A helical minibinder for a Nocardioides winged helix-turn-helix regulator

The binder covers a largely helical surface on its target, a winged helix-turn-helix transcriptional regulator from Nocardioides. Leucines and aromatic rings lie among charged residues here, and the 63-residue minibinder lays two helices across them.

Target sequence: MTSAAQGIADEPDDGLDDVFNVLAQPVRRRILRAVSTTERSVTDLHELVGLPQPVVSRHLAQMRAAGLVDVRPVGTRRLYSVRTEGLQPVEDFLRVLWPTRLEALRDLVIADLDEQGSADAD

Starting binder: PSEEEEEEEEEELLRESIREMRERLRKAAKEGGVSERKLQKALIASEFFLKFEFWLAREARRQ

Modelled complex:
Amino acid sequence: MTSAAQGIADEPDDGLDDVFNVLAQPVRRRILRAVSTTERSVTDLHELVGLPQPVVSRHLAQMRAAGLVDVRPVGTRRLYSVRTEGLQPVEDFLRVLWPTRLEALRDLVIADLDEQGSADAD
Amino acid sequence: PSEEEEEEEEEELLRESIREMRERLRKAAKEGGVSERKLQKALIASEFFLKFEFWLAREARRQ
């Protein structure tokens, strides 16, 4: 099999395409927002998004496989929450293409998260 | 400025940022020969990311 590593950052484990594919489904974007401030069970999400529990569970499994959610067992229930590190491939993509505007938006809306790495690329 | 006026200005900045991001992605896709399907997925994910980060930042300020 041909190595596809030359010329681009090939990150199969973090898969930018995997995140793009997962986020293409509107209901998955709704689920992600729903679990971003509060842990939620499949039963909670079934009610919030209006889909049968097996369908919601299938979405969560795919979102978990893409690294976008975490699961925490509590008794007989599973509580899902957002894993914000899973969006890092999207942020990295935008930072390469659009570094100045992304930083300006952060500065005006998002408080002092100072992750600026000083790297001389030339 | 009132809190409502400040939030309106921030929302306008987000809208402009999304518009500019979409223009840049479309240009890059055209120049690089990226399929329309891949472009649309990238647009959807990028717009979601910007909106999501914006919303999270507002939630954090309410702490």

All structures and outcomes here come from computed models of the interface, and no affinity has been measured. Mutations are always in the binder, and each mutant is compared with the template, the best design so far.

1. With glutamate in place of Phe48 and alanine in place of Phe49, computed binding drops sharply. In the template, these helix 2 rings cover separate target patches: Phe48 lies against Leu23, Arg29, Leu32 and Arg33, and Phe49 against Leu87, Val90, Glu91 and Leu94. The mutant cannot be placed reliably, probably because a carboxylate and a methyl group replace so much nonpolar surface.

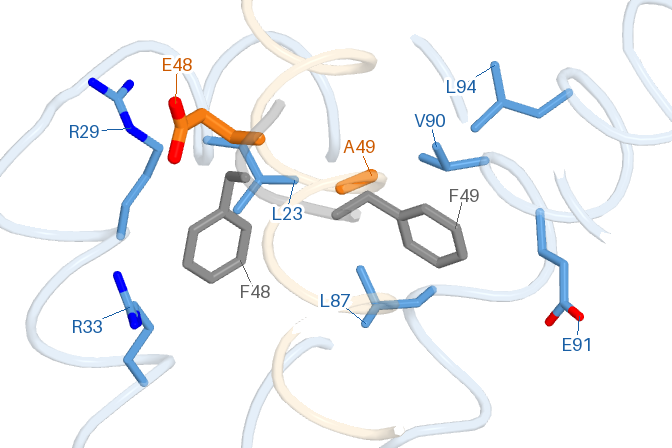
Glutamate 48 and alanine 49 (orange) replace the phenylalanines (gray) near target Leu23, Arg29, Leu87 and Leu94 (blue). Throughout, dashed lines are the polar contacts of just the one model drawn; the text goes by what most predictions agree on, which may be fewer bonds.

2. Aspartate in place of Ser17, with leucine in place of Ala42, is expected to reduce affinity greatly. Ser17, on helix 1, touches target Trp98 and hydrogen bonds to Arg101, while Ala42, on helix 2, rests on target Phe20. No convincing complex emerges. Both sites may have little room to spare, though either mutation could be responsible.

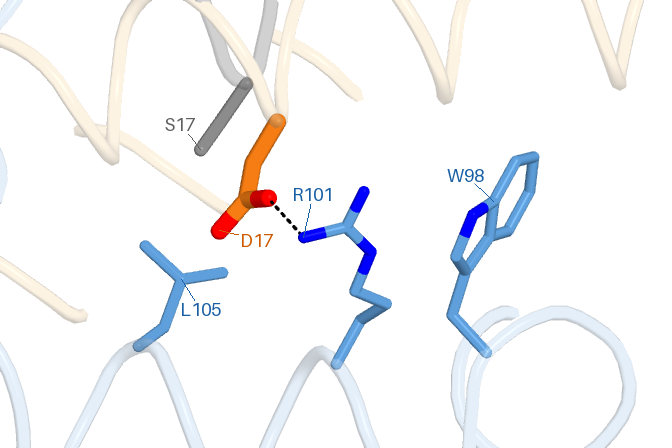
Aspartate in place of Ser17, with target Trp98, Arg101 and Leu105.

3. A mutant with methionine in place of Leu13, valine in place of Ile44 and asparagine in place of Phe49 is predicted to bind far worse. The template's Leu13 meets target Leu105 and Leu108, and its Ile44 meets target Arg29. The new placement is uncertain, but a small polar amide seems a poor substitute for the Phe49 ring among the target's leucines.

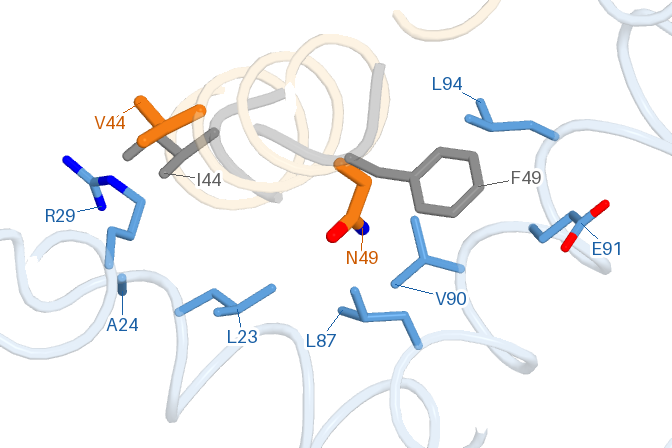
Asparagine 49 and valine 44, overlaid on the template pose, with target Arg29, Leu87, Val90 and Leu94.

4. Methionine in place of Leu14 and serine in place of Phe48 send computed binding steeply down. Leu14 only grazes target Leu105, whereas Phe48 packs broadly against target leucines and arginines. Losing the ring is therefore the likelier cause, although there is no dependable model of the new contacts.

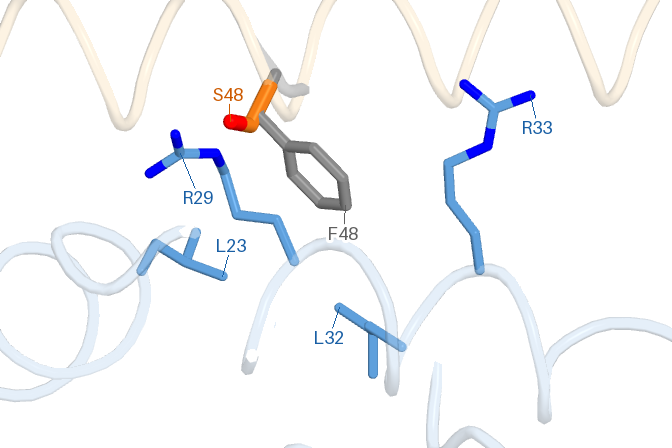
Serine in place of Phe48, overlaid on the template pose, with target Leu23, Arg29, Leu32 and Arg33.

5. Phenylalanine in place of Leu14, glycine in place of Glu53 and proline in place of Ala57 together lower predicted affinity severely. Neither the phenylalanine nor the glycine holds a contact, and position 57 trades packing on target Val109 for a brush with Ile110. The binder shifts, and its Phe52 leaves target Ser36 and Leu87. Glycine and proline both destabilize helices, so the end of helix 2 may be distorted.

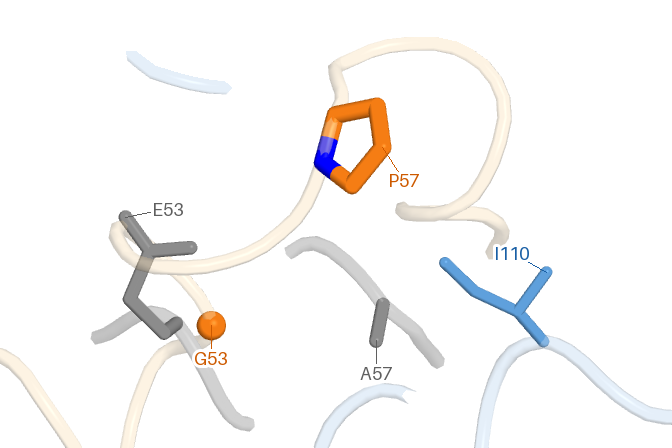
Proline 57 and glycine 53 with target Ile110, the template being overlaid on the new pose.

6. With histidine in place of Lys38, tyrosine in place of Ile44 and leucine in place of Trp55, the design is predicted to bind much worse. All lie on helix 2, where Lys38 forms a salt bridge with target Asp17 and Trp55 covers target Ser36 and Thr37. No reliable arrangement is found. Mostly neutral histidine could forfeit the bridge, and tyrosine could crowd target Arg29.

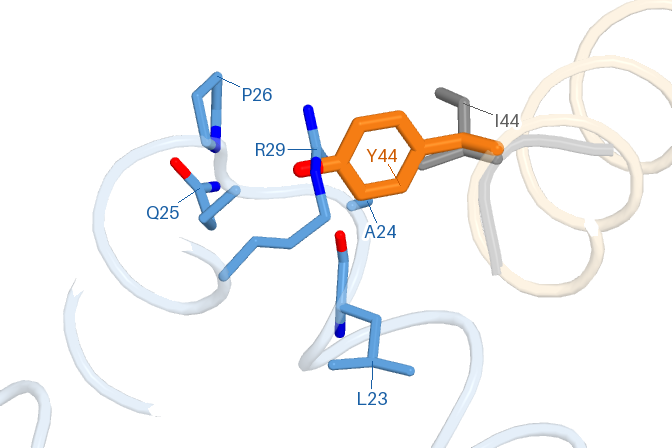
Tyrosine in place of Ile44, overlaid on the template pose, with target Ala24, Pro26 and Arg29.

7. Methionine in place of Leu14, now with arginine in place of Lys38, is expected to reduce affinity. The arginine keeps the bridge to target Asp17 and adds one to Glu11, while the methionine loses a faint contact with target Leu105. These contacts do not explain the decline; an extra salt bridge is no guarantee of a gain.

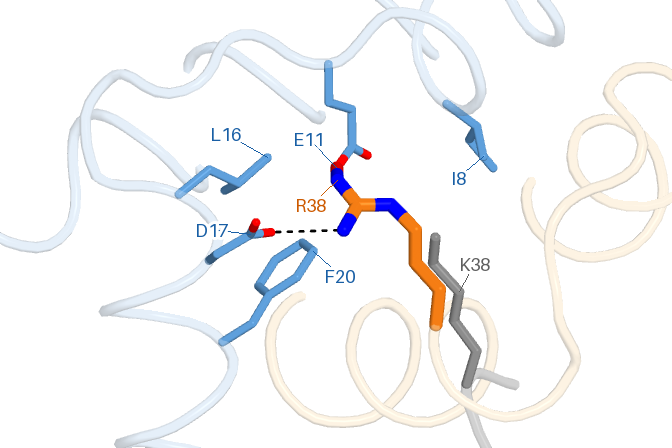
Arginine in place of Lys38, with target Glu11, Asp17 and Phe20.

8. Computed binding falls a long way with leucine in place of Ser17 and tyrosine in place of Met21. The leucine touches target Arg101 and Leu105 but gives up the serine's hydrogen bond and its contact with target Trp98. The tyrosine keeps the methionine's contact with Trp98, reaches target Leu94 and Leu97, and hydrogen bonds to the target backbone. Meanwhile, binder Ile44 and Leu50 lose target Arg29 and Trp98, respectively, suggesting that bulk on helix 1 unseats helix 2.

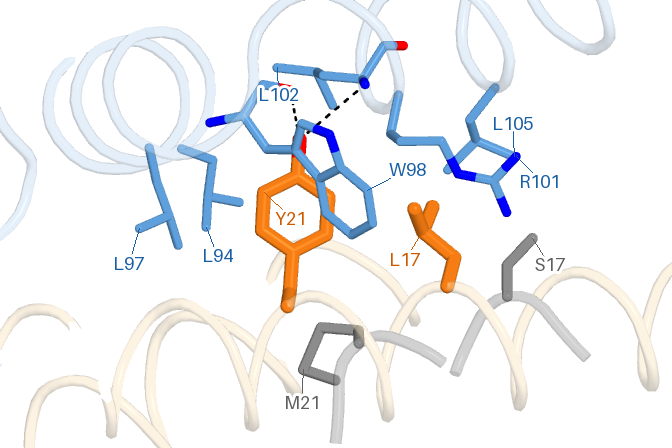
Tyrosine 21 and leucine 17, with target Leu94, Leu97, Trp98 and Arg101.

9. Glutamine in place of Leu14, paired with leucine in place of Ala42, gives a large drop in predicted affinity. As in mutant 2, which shares this leucine, the binder finds no trustworthy position. Crowding against target Phe20 would account for both results, although neither tests the leucine alone.

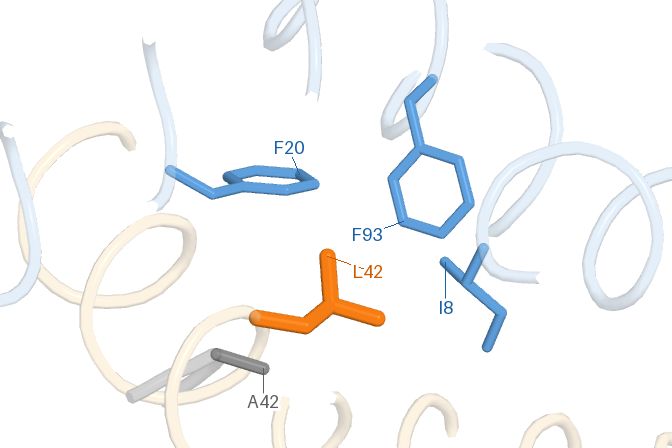
Leucine in place of Ala42, with target Ile8, Phe20 and Phe93.

10. Lysine in place of Gly32 and arginine in place of Glu53 are expected to enhance affinity. Neither old residue holds a lasting contact. The lysine, on helix 1, now touches target Ala5. The arginine forms a salt bridge with target Glu91, lies against Ile110 and Leu113, and hydrogen bonds to the Ala111 backbone. Reversing the charge near Glu91 plausibly outweighs repulsion from nearby target Arg106, though the mutations are not tested separately. This mutant becomes the template.

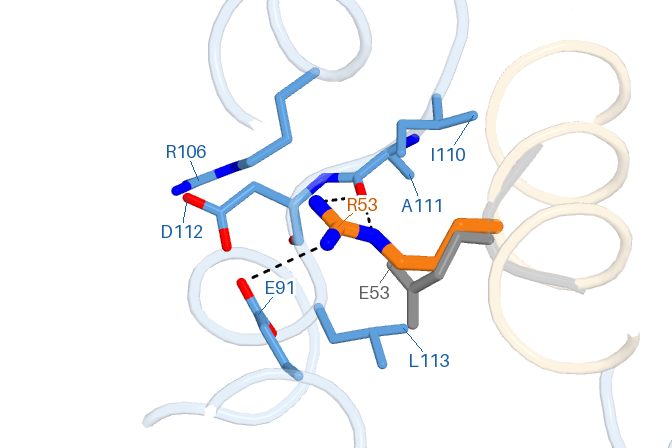
Arginine in place of Glu53, with target Glu91, Arg106, Ile110, Ala111 and Leu113.

11. Leucine in place of Lys32 and glutamate in place of Trp55 leave computed binding about unchanged. The leucine keeps target Ala5 and adds Ala9, while the glutamate gives up the tryptophan's contact, which in this template is with target Arg33. Both positions may be tolerant, or a gain and a loss may cancel. Neither mutation is kept.

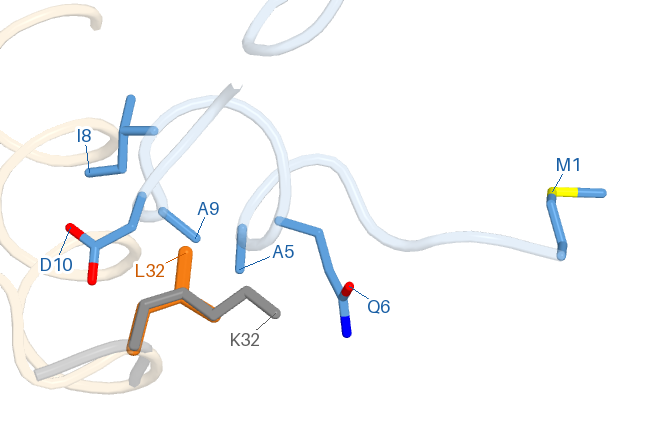
Leucine in place of Lys32, with target Ala5, Ile8 and Ala9.

12. The mutant carrying glutamate in place of Ser17 and methionine in place of Phe49 is predicted to bind far worse. The glutamate gains a salt bridge with target Arg101 but loses packing against Trp98 and Leu105. The methionine retains target Leu87, Val90 and Glu91 while missing Leu94 and Leu113, and binder Ser46 also leaves target Leu94. The ion pair apparently cannot repay the lost packing.

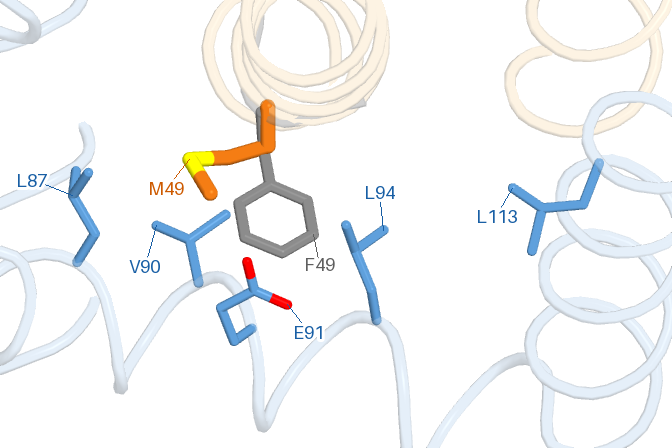
Methionine in place of Phe49, with target Leu87, Val90, Glu91, Leu94 and Leu113.

13. Aspartate in place of Glu31 and leucine in place of Lys41 are expected to reduce affinity drastically. Glu31 has no stable partner on the target, whereas Lys41 hydrogen bonds to target Asn21. A leucine side chain cannot make that bond, which makes it the stronger suspect, but the modelled complex is too uncertain to confirm this.

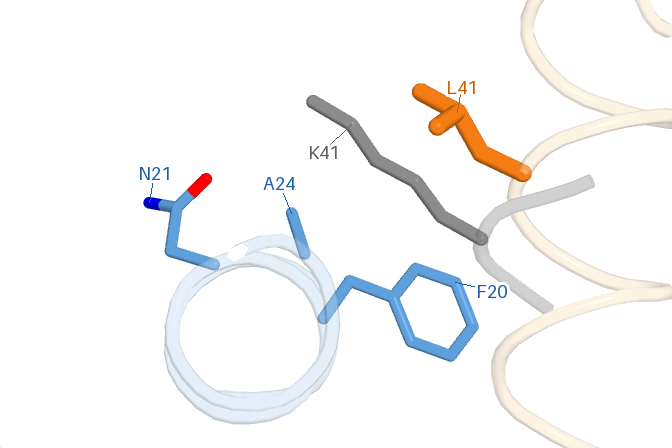
Leucine in place of Lys41, with target Phe20, Asn21 and Ala24.

14. With arginine in place of Lys41 and leucine in place of Phe52, computed binding goes far down. The arginine preserves the bond to target Asn21 and adds contact with Ala24. Phe52 spans target Arg33, Ser36, Val82 and Leu87, but the leucine only skims Ser36 and Leu87. The binder moves, and its Leu13 and Ser17 lose target Leu105. The missing ring is the more plausible cause.

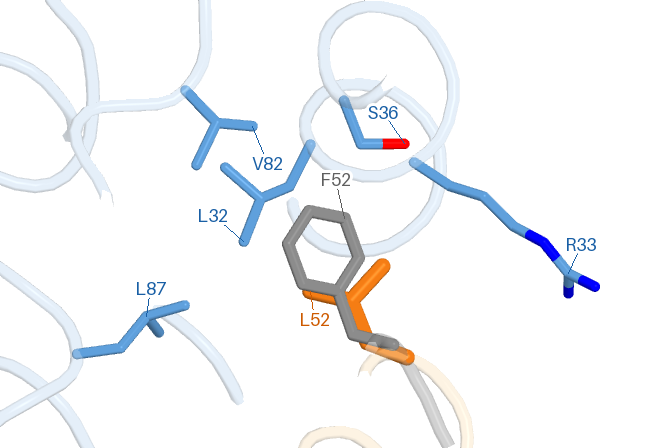
Leucine in place of Phe52, with target Arg33, Ser36, Val82 and Leu87.

15. Glutamate in place of Ala42 and methionine in place of Phe49 yield a design predicted to bind much worse. Its position on the target is unresolved. The glutamate would bring bulk and charge against target Phe20, and methionine covers less of its target patch in mutant 12, so both mutations may contribute.

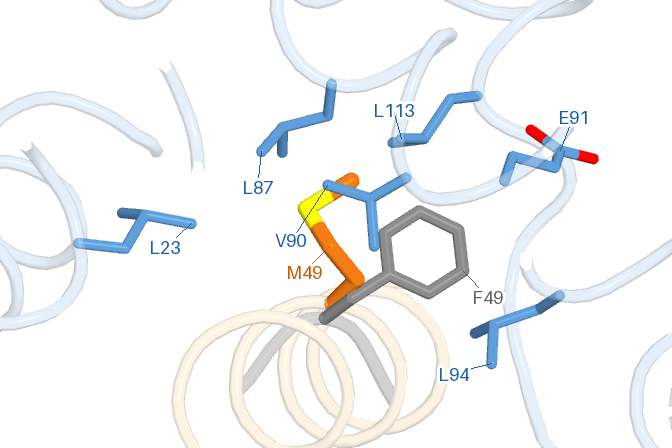
Methionine in place of Phe49, overlaid on the template pose, with target Leu87, Val90 and Leu94.

16. With glutamate in place of Lys51, arginine in place of Leu56 and lysine in place of Ala57, computed binding goes up. Position 51 has no persistent target contact before or after. Where Leu56 makes only glancing contacts, the arginine rests on target Ser36 and hydrogen bonds to its backbone. Position 57 exchanges target Ile110 and Ala111 for Asp107, Leu108 and Val109. Long side chains with polar tips seem to suit this edge, though no single mutation can be credited. All three are kept.

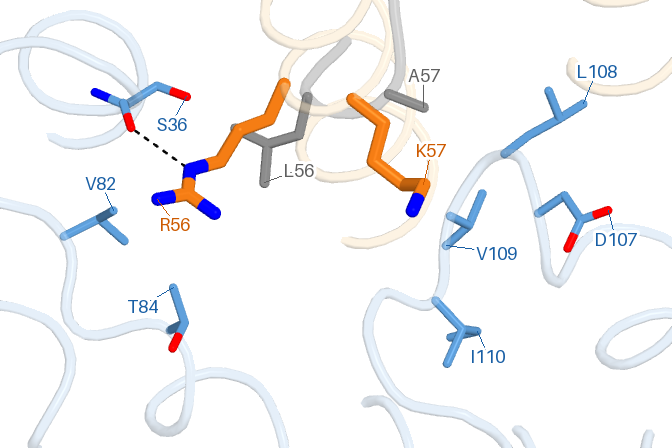
Lysine 57 and arginine 56, with target Ser36, Asp107, Leu108 and Val109.

Mutant 16 is the best design overall, carrying Lys32, Glu51, Arg53, Arg56 and Lys57. It is predicted to bind far better than the start, and its interface is modelled with confidence.

Final binder: PSEEEEEEEEEELLRESIREMRERLRKAAKEKGVSERKLQKALIASEFFLEFRFWRKREARRQ

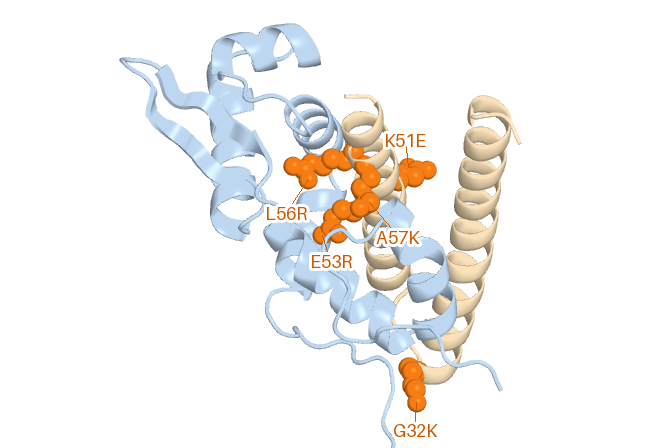
The final complex, with the target pale blue, the binder pale orange and side chains that differ from the start as orange spheres.

For this target, the predictions favor an aromatic core on binder helix 2: Phe48 against target Leu23 and Leu32, Phe49 against target Leu87, Val90 and Leu94, and Phe52 against target Arg33, Val82 and Leu87. They also favor keeping Ala42 small beside target Phe20, Ser17 small beside target Trp98, and a hydrogen bond donor at binder position 41 facing target Asn21. On helix 1, Glu20, Met21 and Arg24 complete the packing around target Trp98.

The predicted gains accompany long, basic side chains around that core, with binder Arg53 facing target Glu91, Arg56 reaching target Ser36, and Lys57 lying along target residues 107 to 109. Because every mutant combines changes, these preferences remain inferences. They argue against shrinking the phenylalanines, adding bulk or charge at the small positions, putting glycine or proline into helix 2, and trading close packing for a salt bridge.